# Mutating a minibinder against thymidylate synthase

The target was bacterial thymidylate synthase.

Target sequence: MQITHLLEYTSRTQLRQWLAENHQTAKECWVTVNRSKQPRTDCIPYVEAVEEALCFGWIDSTVKRLPDGRCAQRLSPRRKSSHWTDLNLQRCRSLAERGLMTEAGWQAMPE

Starting binder sequence: MSPEEFLAFIRLEQIWILNNVKNGRGQGFSEAEIRESAQENVDFLEPLEQEELRAFVEEELRRAQ

Predicted complex (target, then binder):
């Protein structure tokens, strides 16, 4: 496991700001997320982190478990040849309807 | 938590795990990295959730071959 930079945010707004500032220059980030059924206030719900990534043309992939039970989710810029899953296409349509997509997110979508 | 809520969560995790595996392959990660990630994700969950998801993860990793 080579987590070089861990974003320990508690709201999606913090992650959105980081992506707004860094999505063009950073190669990846790791963000703490909650994927369990129990609510947590010390990290972002997983789906919300994925939604923010998609808004900026980024994608979730691998995860690592932290010693404290949180999940560290890797996010990175979507590669040009990356396959689009039906789930992520559906998420992008929903994000667009909610007014959340950025130009970077639109440019990353398939034609 | 009701049995219906438990099963709904299991199905949700199945969807998330499948998507992570497909995304990881599309981003060029090795099968070893993808397996480690899926196994660590299941290990993060509650024990009853782990019991329900273990076979699913192994089948999905096999199916990708």
């Amino acid at each position: 496991m080579q987590i070089t930079h861990l974003l320990e945010y508690t709201s999606r707004t913090q992650l959105r700001q980081w992506l707004a500032e860094n999505h063009q220059t950073a190669k990846e980030c790791w963000v703490t997320v909650n994927r369990s059924k129990q609510p947590r206030t010390d990290c972002i719900p997983y789906v919300e982190a994925v939604e923010e990534a998609l808004c900026f043309g980024w994608i979730d992939s691998t995860v690592k478990r932290l010693p404290d039970g949180r999940c560290a989710q890797r996010l990175s810029p979507r590669r040009k040849s990356s396959h689009w899953t039906d789930l992520n296409l559906q998420r992008c349509r929903s994000l667009a309807e909610r007014g959340l997509m950025t130009e970077a997110g639109w440019q990353a979508m398939p034609e | 938590m009701s049995p219906e809520e438990f099963l709904a969560f299991i199905r949700l995790e199945q969807i998330w795990i499948l998507n992570n595996v497909k995304n990881g392959r599309g981003q060029g990660f090795s099968e070893a990295e993808i397996r480690e990630s899926a196994q660590e994700n299941v290990d993060f969950l509650e024990p009853l959730e782990q019991e329900e998801l273990r076979a699913f993860v192994e089948e999905e990793l096999r199916r990708a071959q």

All structures and binding outcomes described here were computed predictions, not measurements.

## Trial 1: E to D at position 13

With the starting design as template, mutating E to D at position 13 left computed binding about the same. In the binder's first helix, E13 had formed a salt bridge with target R35, whereas the shorter aspartate found no lasting partner. The bridge seemed dispensable, though a new one between binder E40 and target R65 may have compensated. The mutation was not kept.

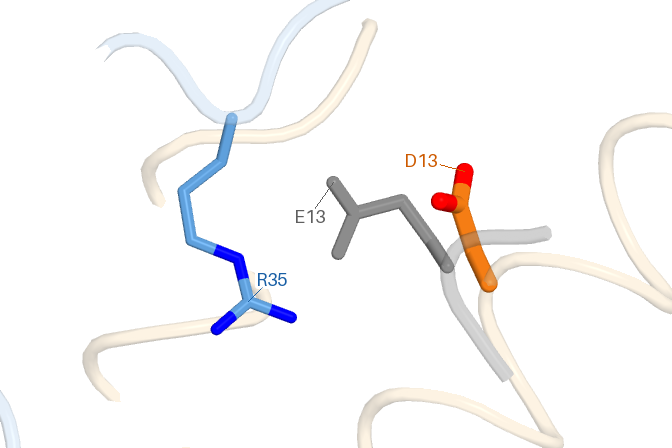
E to D at position 13, with the old side chain in gray, the new one in orange and target R35 in blue. Each close-up shows one of several predicted models, with close polar atoms joined by dashes; the text counts only contacts that most of the models share.

## Trial 2: N to V at position 20

Changing N to V at position 20 was predicted to be very harmful. This first-helix asparagine had hydrogen-bonded to target R35, Y46 and D60 and to the backbone of S61. Valine's side chain cannot form such bonds, which probably explained why the variant had no reliable placement on the target.

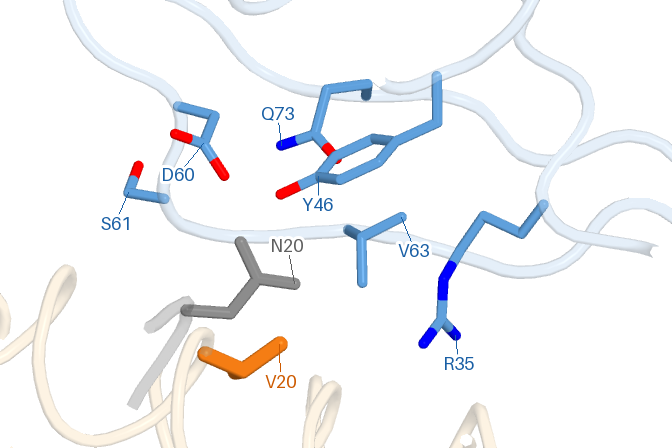
N to V at position 20, beside target R35, Y46, D60 and S61.

## Trial 3: N to H at position 23

The modelled interaction got much weaker with N to H at position 23. Binder N23, one helical turn beyond N20, had rested against target I59 and hydrogen-bonded to both the side chain and backbone of D60. The variant's binding geometry was uncertain, but the larger ring may have been unable to reproduce those bonds.

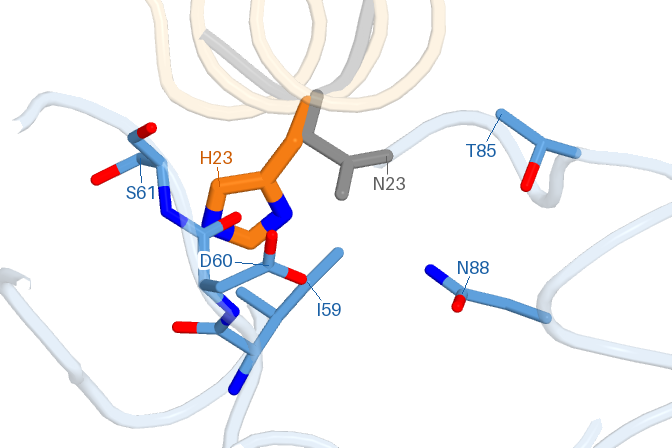
N to H at position 23, overlaid on the template's pose near target I59, D60 and S61.

## Trial 4: S to R at position 37

Computed binding fell sharply on mutating S to R at position 37. From the second helix, the serine had touched target T62 and hydrogen-bonded to the backbone of V63. No dependable complex emerged with arginine, plausibly because so close an approach left little room for a long side chain.

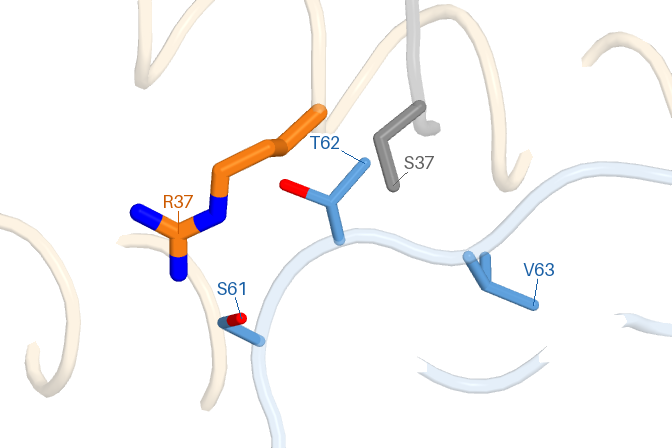
S to R at position 37, with target S61, T62 and V63.

## Trial 5: E to I at position 40

The mutation E to I at position 40 was predicted to be harmless but no improvement. This second-helix glutamate had made a salt bridge to target K64 and a hydrogen bond to the backbone of R65. Isoleucine instead lay against target V63, K64 and R65, suggesting that packing could replace the polar contacts. The template stayed unchanged.

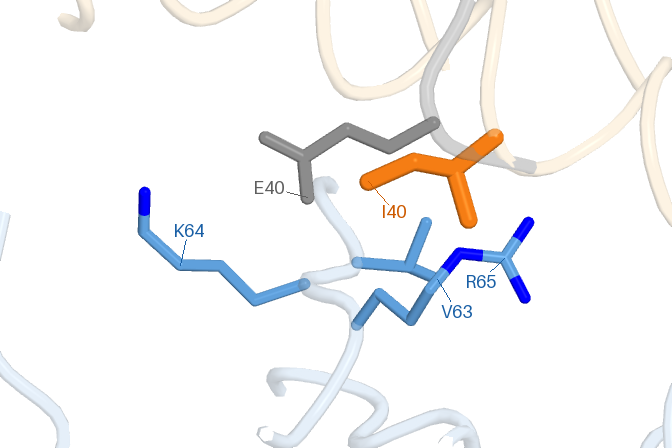
E to I at position 40, alongside target V63, K64 and R65.

## Trial 6: N to Y at position 23

For N to Y at position 23, the predicted effect was strongly negative. Tyrosine removed the amide that had bonded to target D60, and the binder could not be placed with confidence. Together with the histidine result, this suggested a site poorly suited to rings, even those capable of hydrogen bonding.

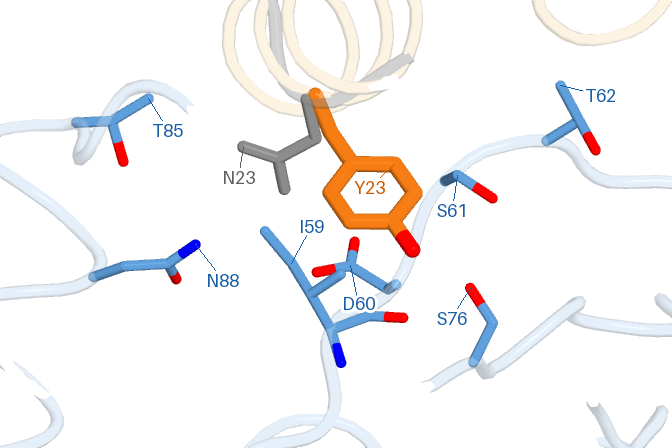
N to Y at position 23, superimposed on the template's pose near target I59, D60 and S61.

## Trial 7: N to S at position 20

Mutating N to S at position 20 greatly weakened the modelled interaction and left the arrangement of the complex unresolved. Serine was polar but probably too short to link target R35, Y46, D60 and S61. As valine had also fared badly, the site appeared to need both the reach and the bonding groups of asparagine.

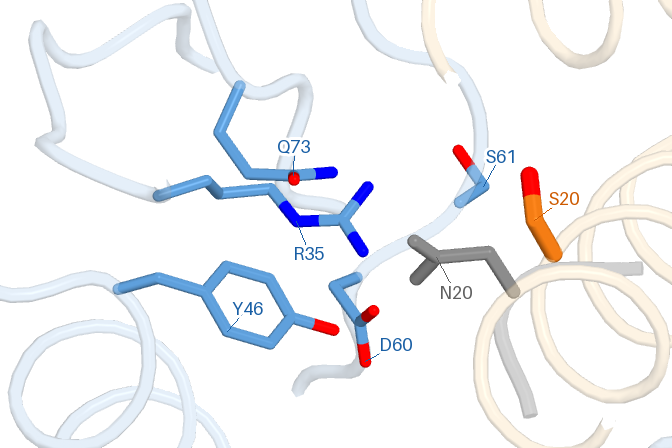
N to S at position 20, among target R35, Y46, D60 and S61.

## Trial 8: F to Y at position 9

The predicted effect of F to Y at position 9 was neutral. Early in the first helix, phenylalanine had contacted target loop residues S36 and K37, of which tyrosine retained K37. Elsewhere, binder E33 gained a salt bridge to target R74, while binder N19 and N20 lost hydrogen bonds, perhaps an even trade. The template kept F9.

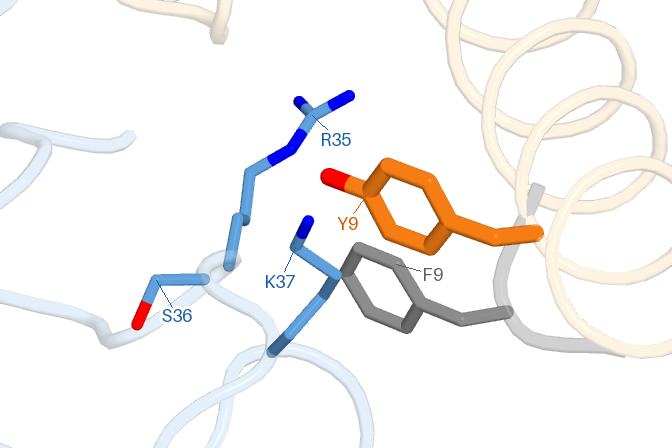
F to Y at position 9, near target R35, S36 and K37.

## Trial 9: F to W at position 44

With F to W at position 44, computed binding went down steeply. This second-helix phenylalanine had nestled against target R65, G69, R70 and C71. Tryptophan's larger ring system may not have fitted there, although the variant gave no trustworthy complex in which to check.

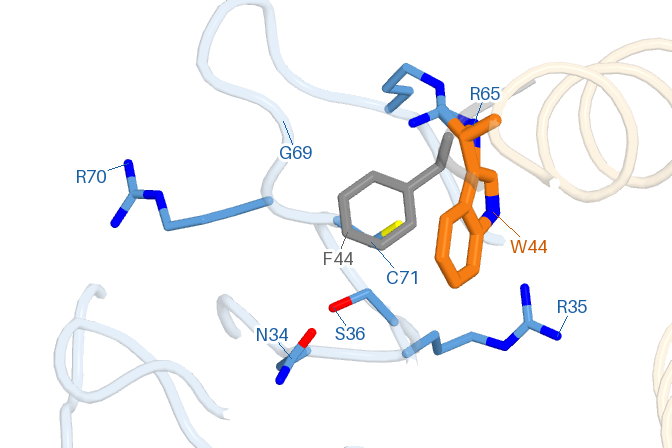
F to W at position 44, with target R65, G69, R70 and C71.

## Trial 10: N to M at position 41

The modelled interaction got stronger with N to M at position 41. In the second helix, asparagine had hydrogen-bonded to target R35 and touched R35 and V63. Methionine preserved that packing, bonded to R35 through its own backbone and also reached target Y46. Its longer, nonpolar side chain probably filled the space better, even though binder N20 lost its bond to target R35. This variant became the template.

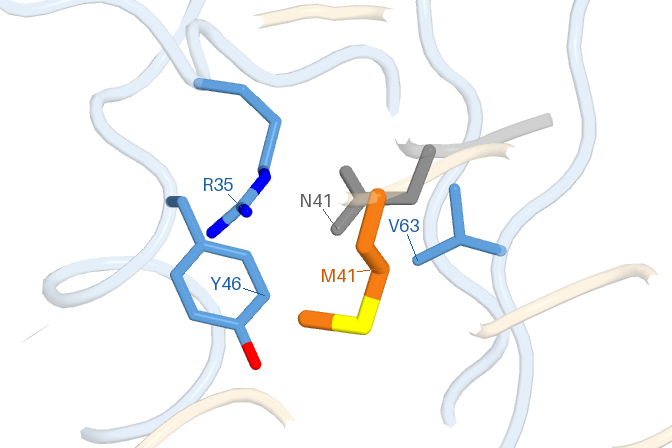
N to M at position 41, beside target R35, Y46 and V63.

## Trial 11: W to Q at position 16

Changing W to Q at position 16 was predicted to be helpful. The first-helix tryptophan had leaned on target Y46 and V47, whereas glutamine kept the Y46 contact and hydrogen-bonded to target R91. Binder Q27 also gained hydrogen bonds to target S61 and R74, so new polar contacts may have outweighed the lost aromatic surface. The mutation joined M41 in the template.

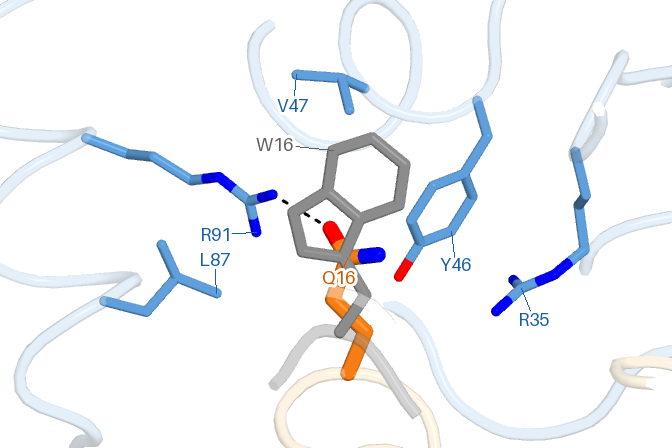
W to Q at position 16, with target Y46, V47 and R91.

## Trial 12: E to Q at position 13

Computed binding went up after mutating E to Q at position 13. In this template the glutamate only grazed target R35, and glutamine did likewise. The mutation removed a negative charge at nearly constant size, but the contacts did not explain the gain. Q13 was carried forward with Q16 and M41.

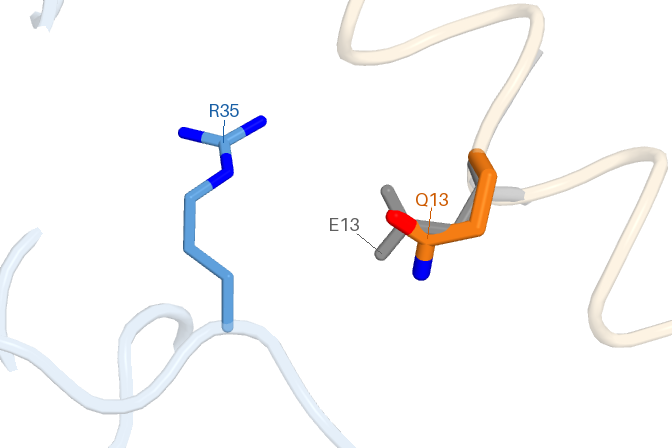
E to Q at position 13, near target R35.

## Trial 13: L to M at position 45

The mutation L to M at position 45 made little difference to the modelled interaction. In the loop after the second helix, leucine had only brushed target R35 and S36. The more flexible methionine settled against R35, apparently to little advantage, and the template retained leucine.

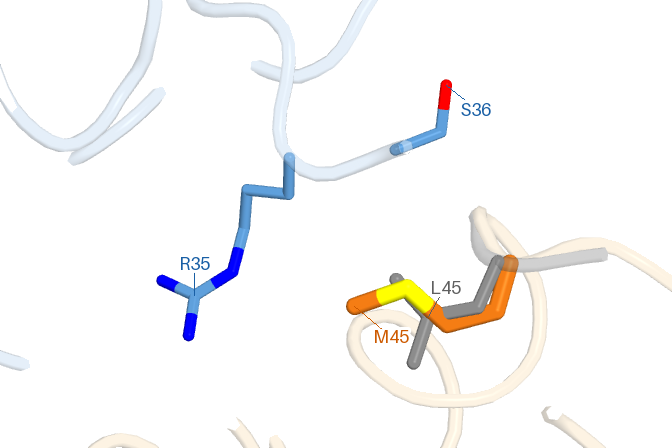
L to M at position 45, beside target R35 and S36.

## Trial 14: F to N at position 29

Mutating F to N at position 29 had a large negative predicted effect. From the loop between the binder's helices, the ring had covered target M1, T62 and R74, while asparagine offered only a hydrogen bond to T62. Binder Q16 also lost its contacts with target Y46 and R91. New hydrogen bonds, here and elsewhere, seemed a poor substitute for broad aromatic packing.

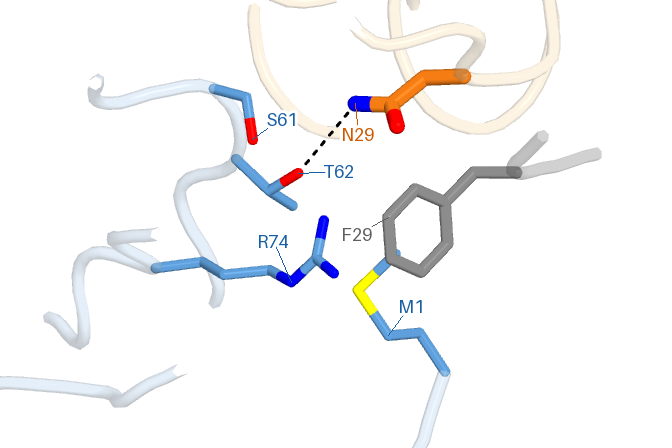
F to N at position 29, with target M1, T62 and R74.

## Trial 15: S to V at position 37

The change of S to V at position 37 was predicted to be severely harmful. Valine still touched target T62 but lacked the hydroxyl that had bonded to the backbone of V63. Taken with the arginine result, this suggested that the position needed both small size and a hydrogen-bonding group.

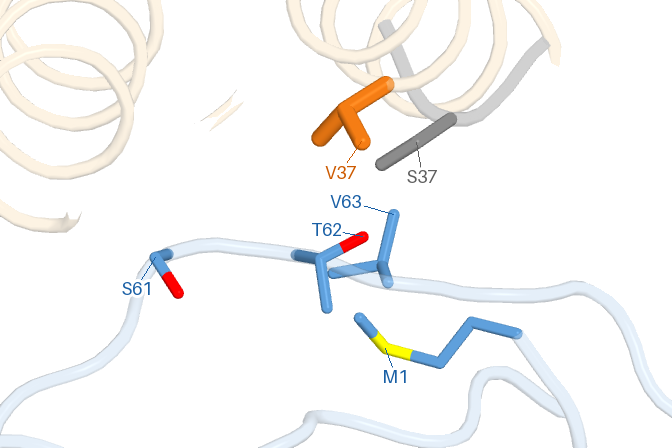
S to V at position 37, alongside target S61, T62 and V63.

## Trial 16: N to R at position 19

Computed binding dropped far below the template's with N to R at position 19. The first-helix asparagine had rested on target T85, but the variant found no convincing binding position. A long, positive side chain may have been crowded or repelled near target R91. The mutation was discarded.

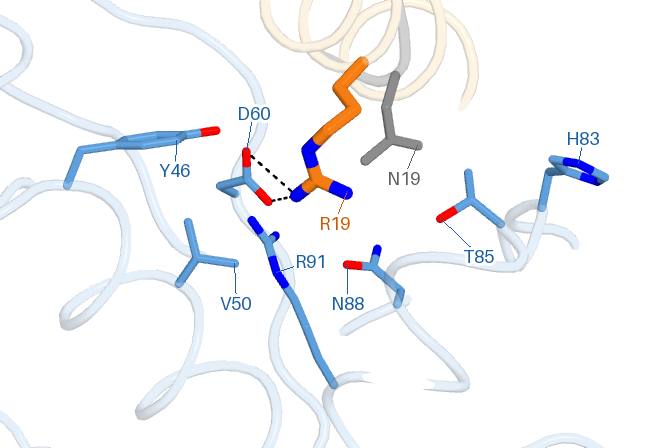
N to R at position 19, near target H83, T85, N88 and R91.

## The best design and what the target favored

The best design came from trial 12 and combined N to M at position 41, W to Q at position 16 and E to Q at position 13. Its predicted binding was far stronger than the starting design's, and its interface was modelled with confidence.

Final binder sequence: MSPEEFLAFIRLQQIQILNNVKNGRGQGFSEAEIRESAQEMVDFLEPLEQEELRAFVEEELRRAQ

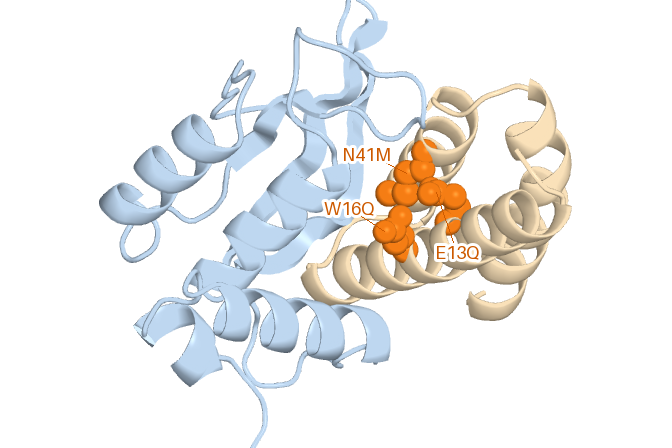
The final complex, with the target in pale blue, the binder in pale orange and the mutated side chains as orange spheres.

The predictions favored compact polar side chains facing the target strand from I59 to V63. Binder N20 and N23 bonded to target D60, and binder S37 to the backbone of target V63. Around these, the models favored nonpolar packing: binder F29 against target M1, T62 and R74, binder M41 against target R35, T62 and V63, and binder F44 against target R65, R70 and C71. Neutral amides suited binder positions 13, 16 and 19, while positions 9, 40 and 45 each tolerated the one alternative tried.

For predicted binding, the changes to avoid were rings at position 23, arginine at 19 or 37, a larger ring at 44, loss of the ring at 29, and removal of the amide at 20 or the hydroxyl at 37.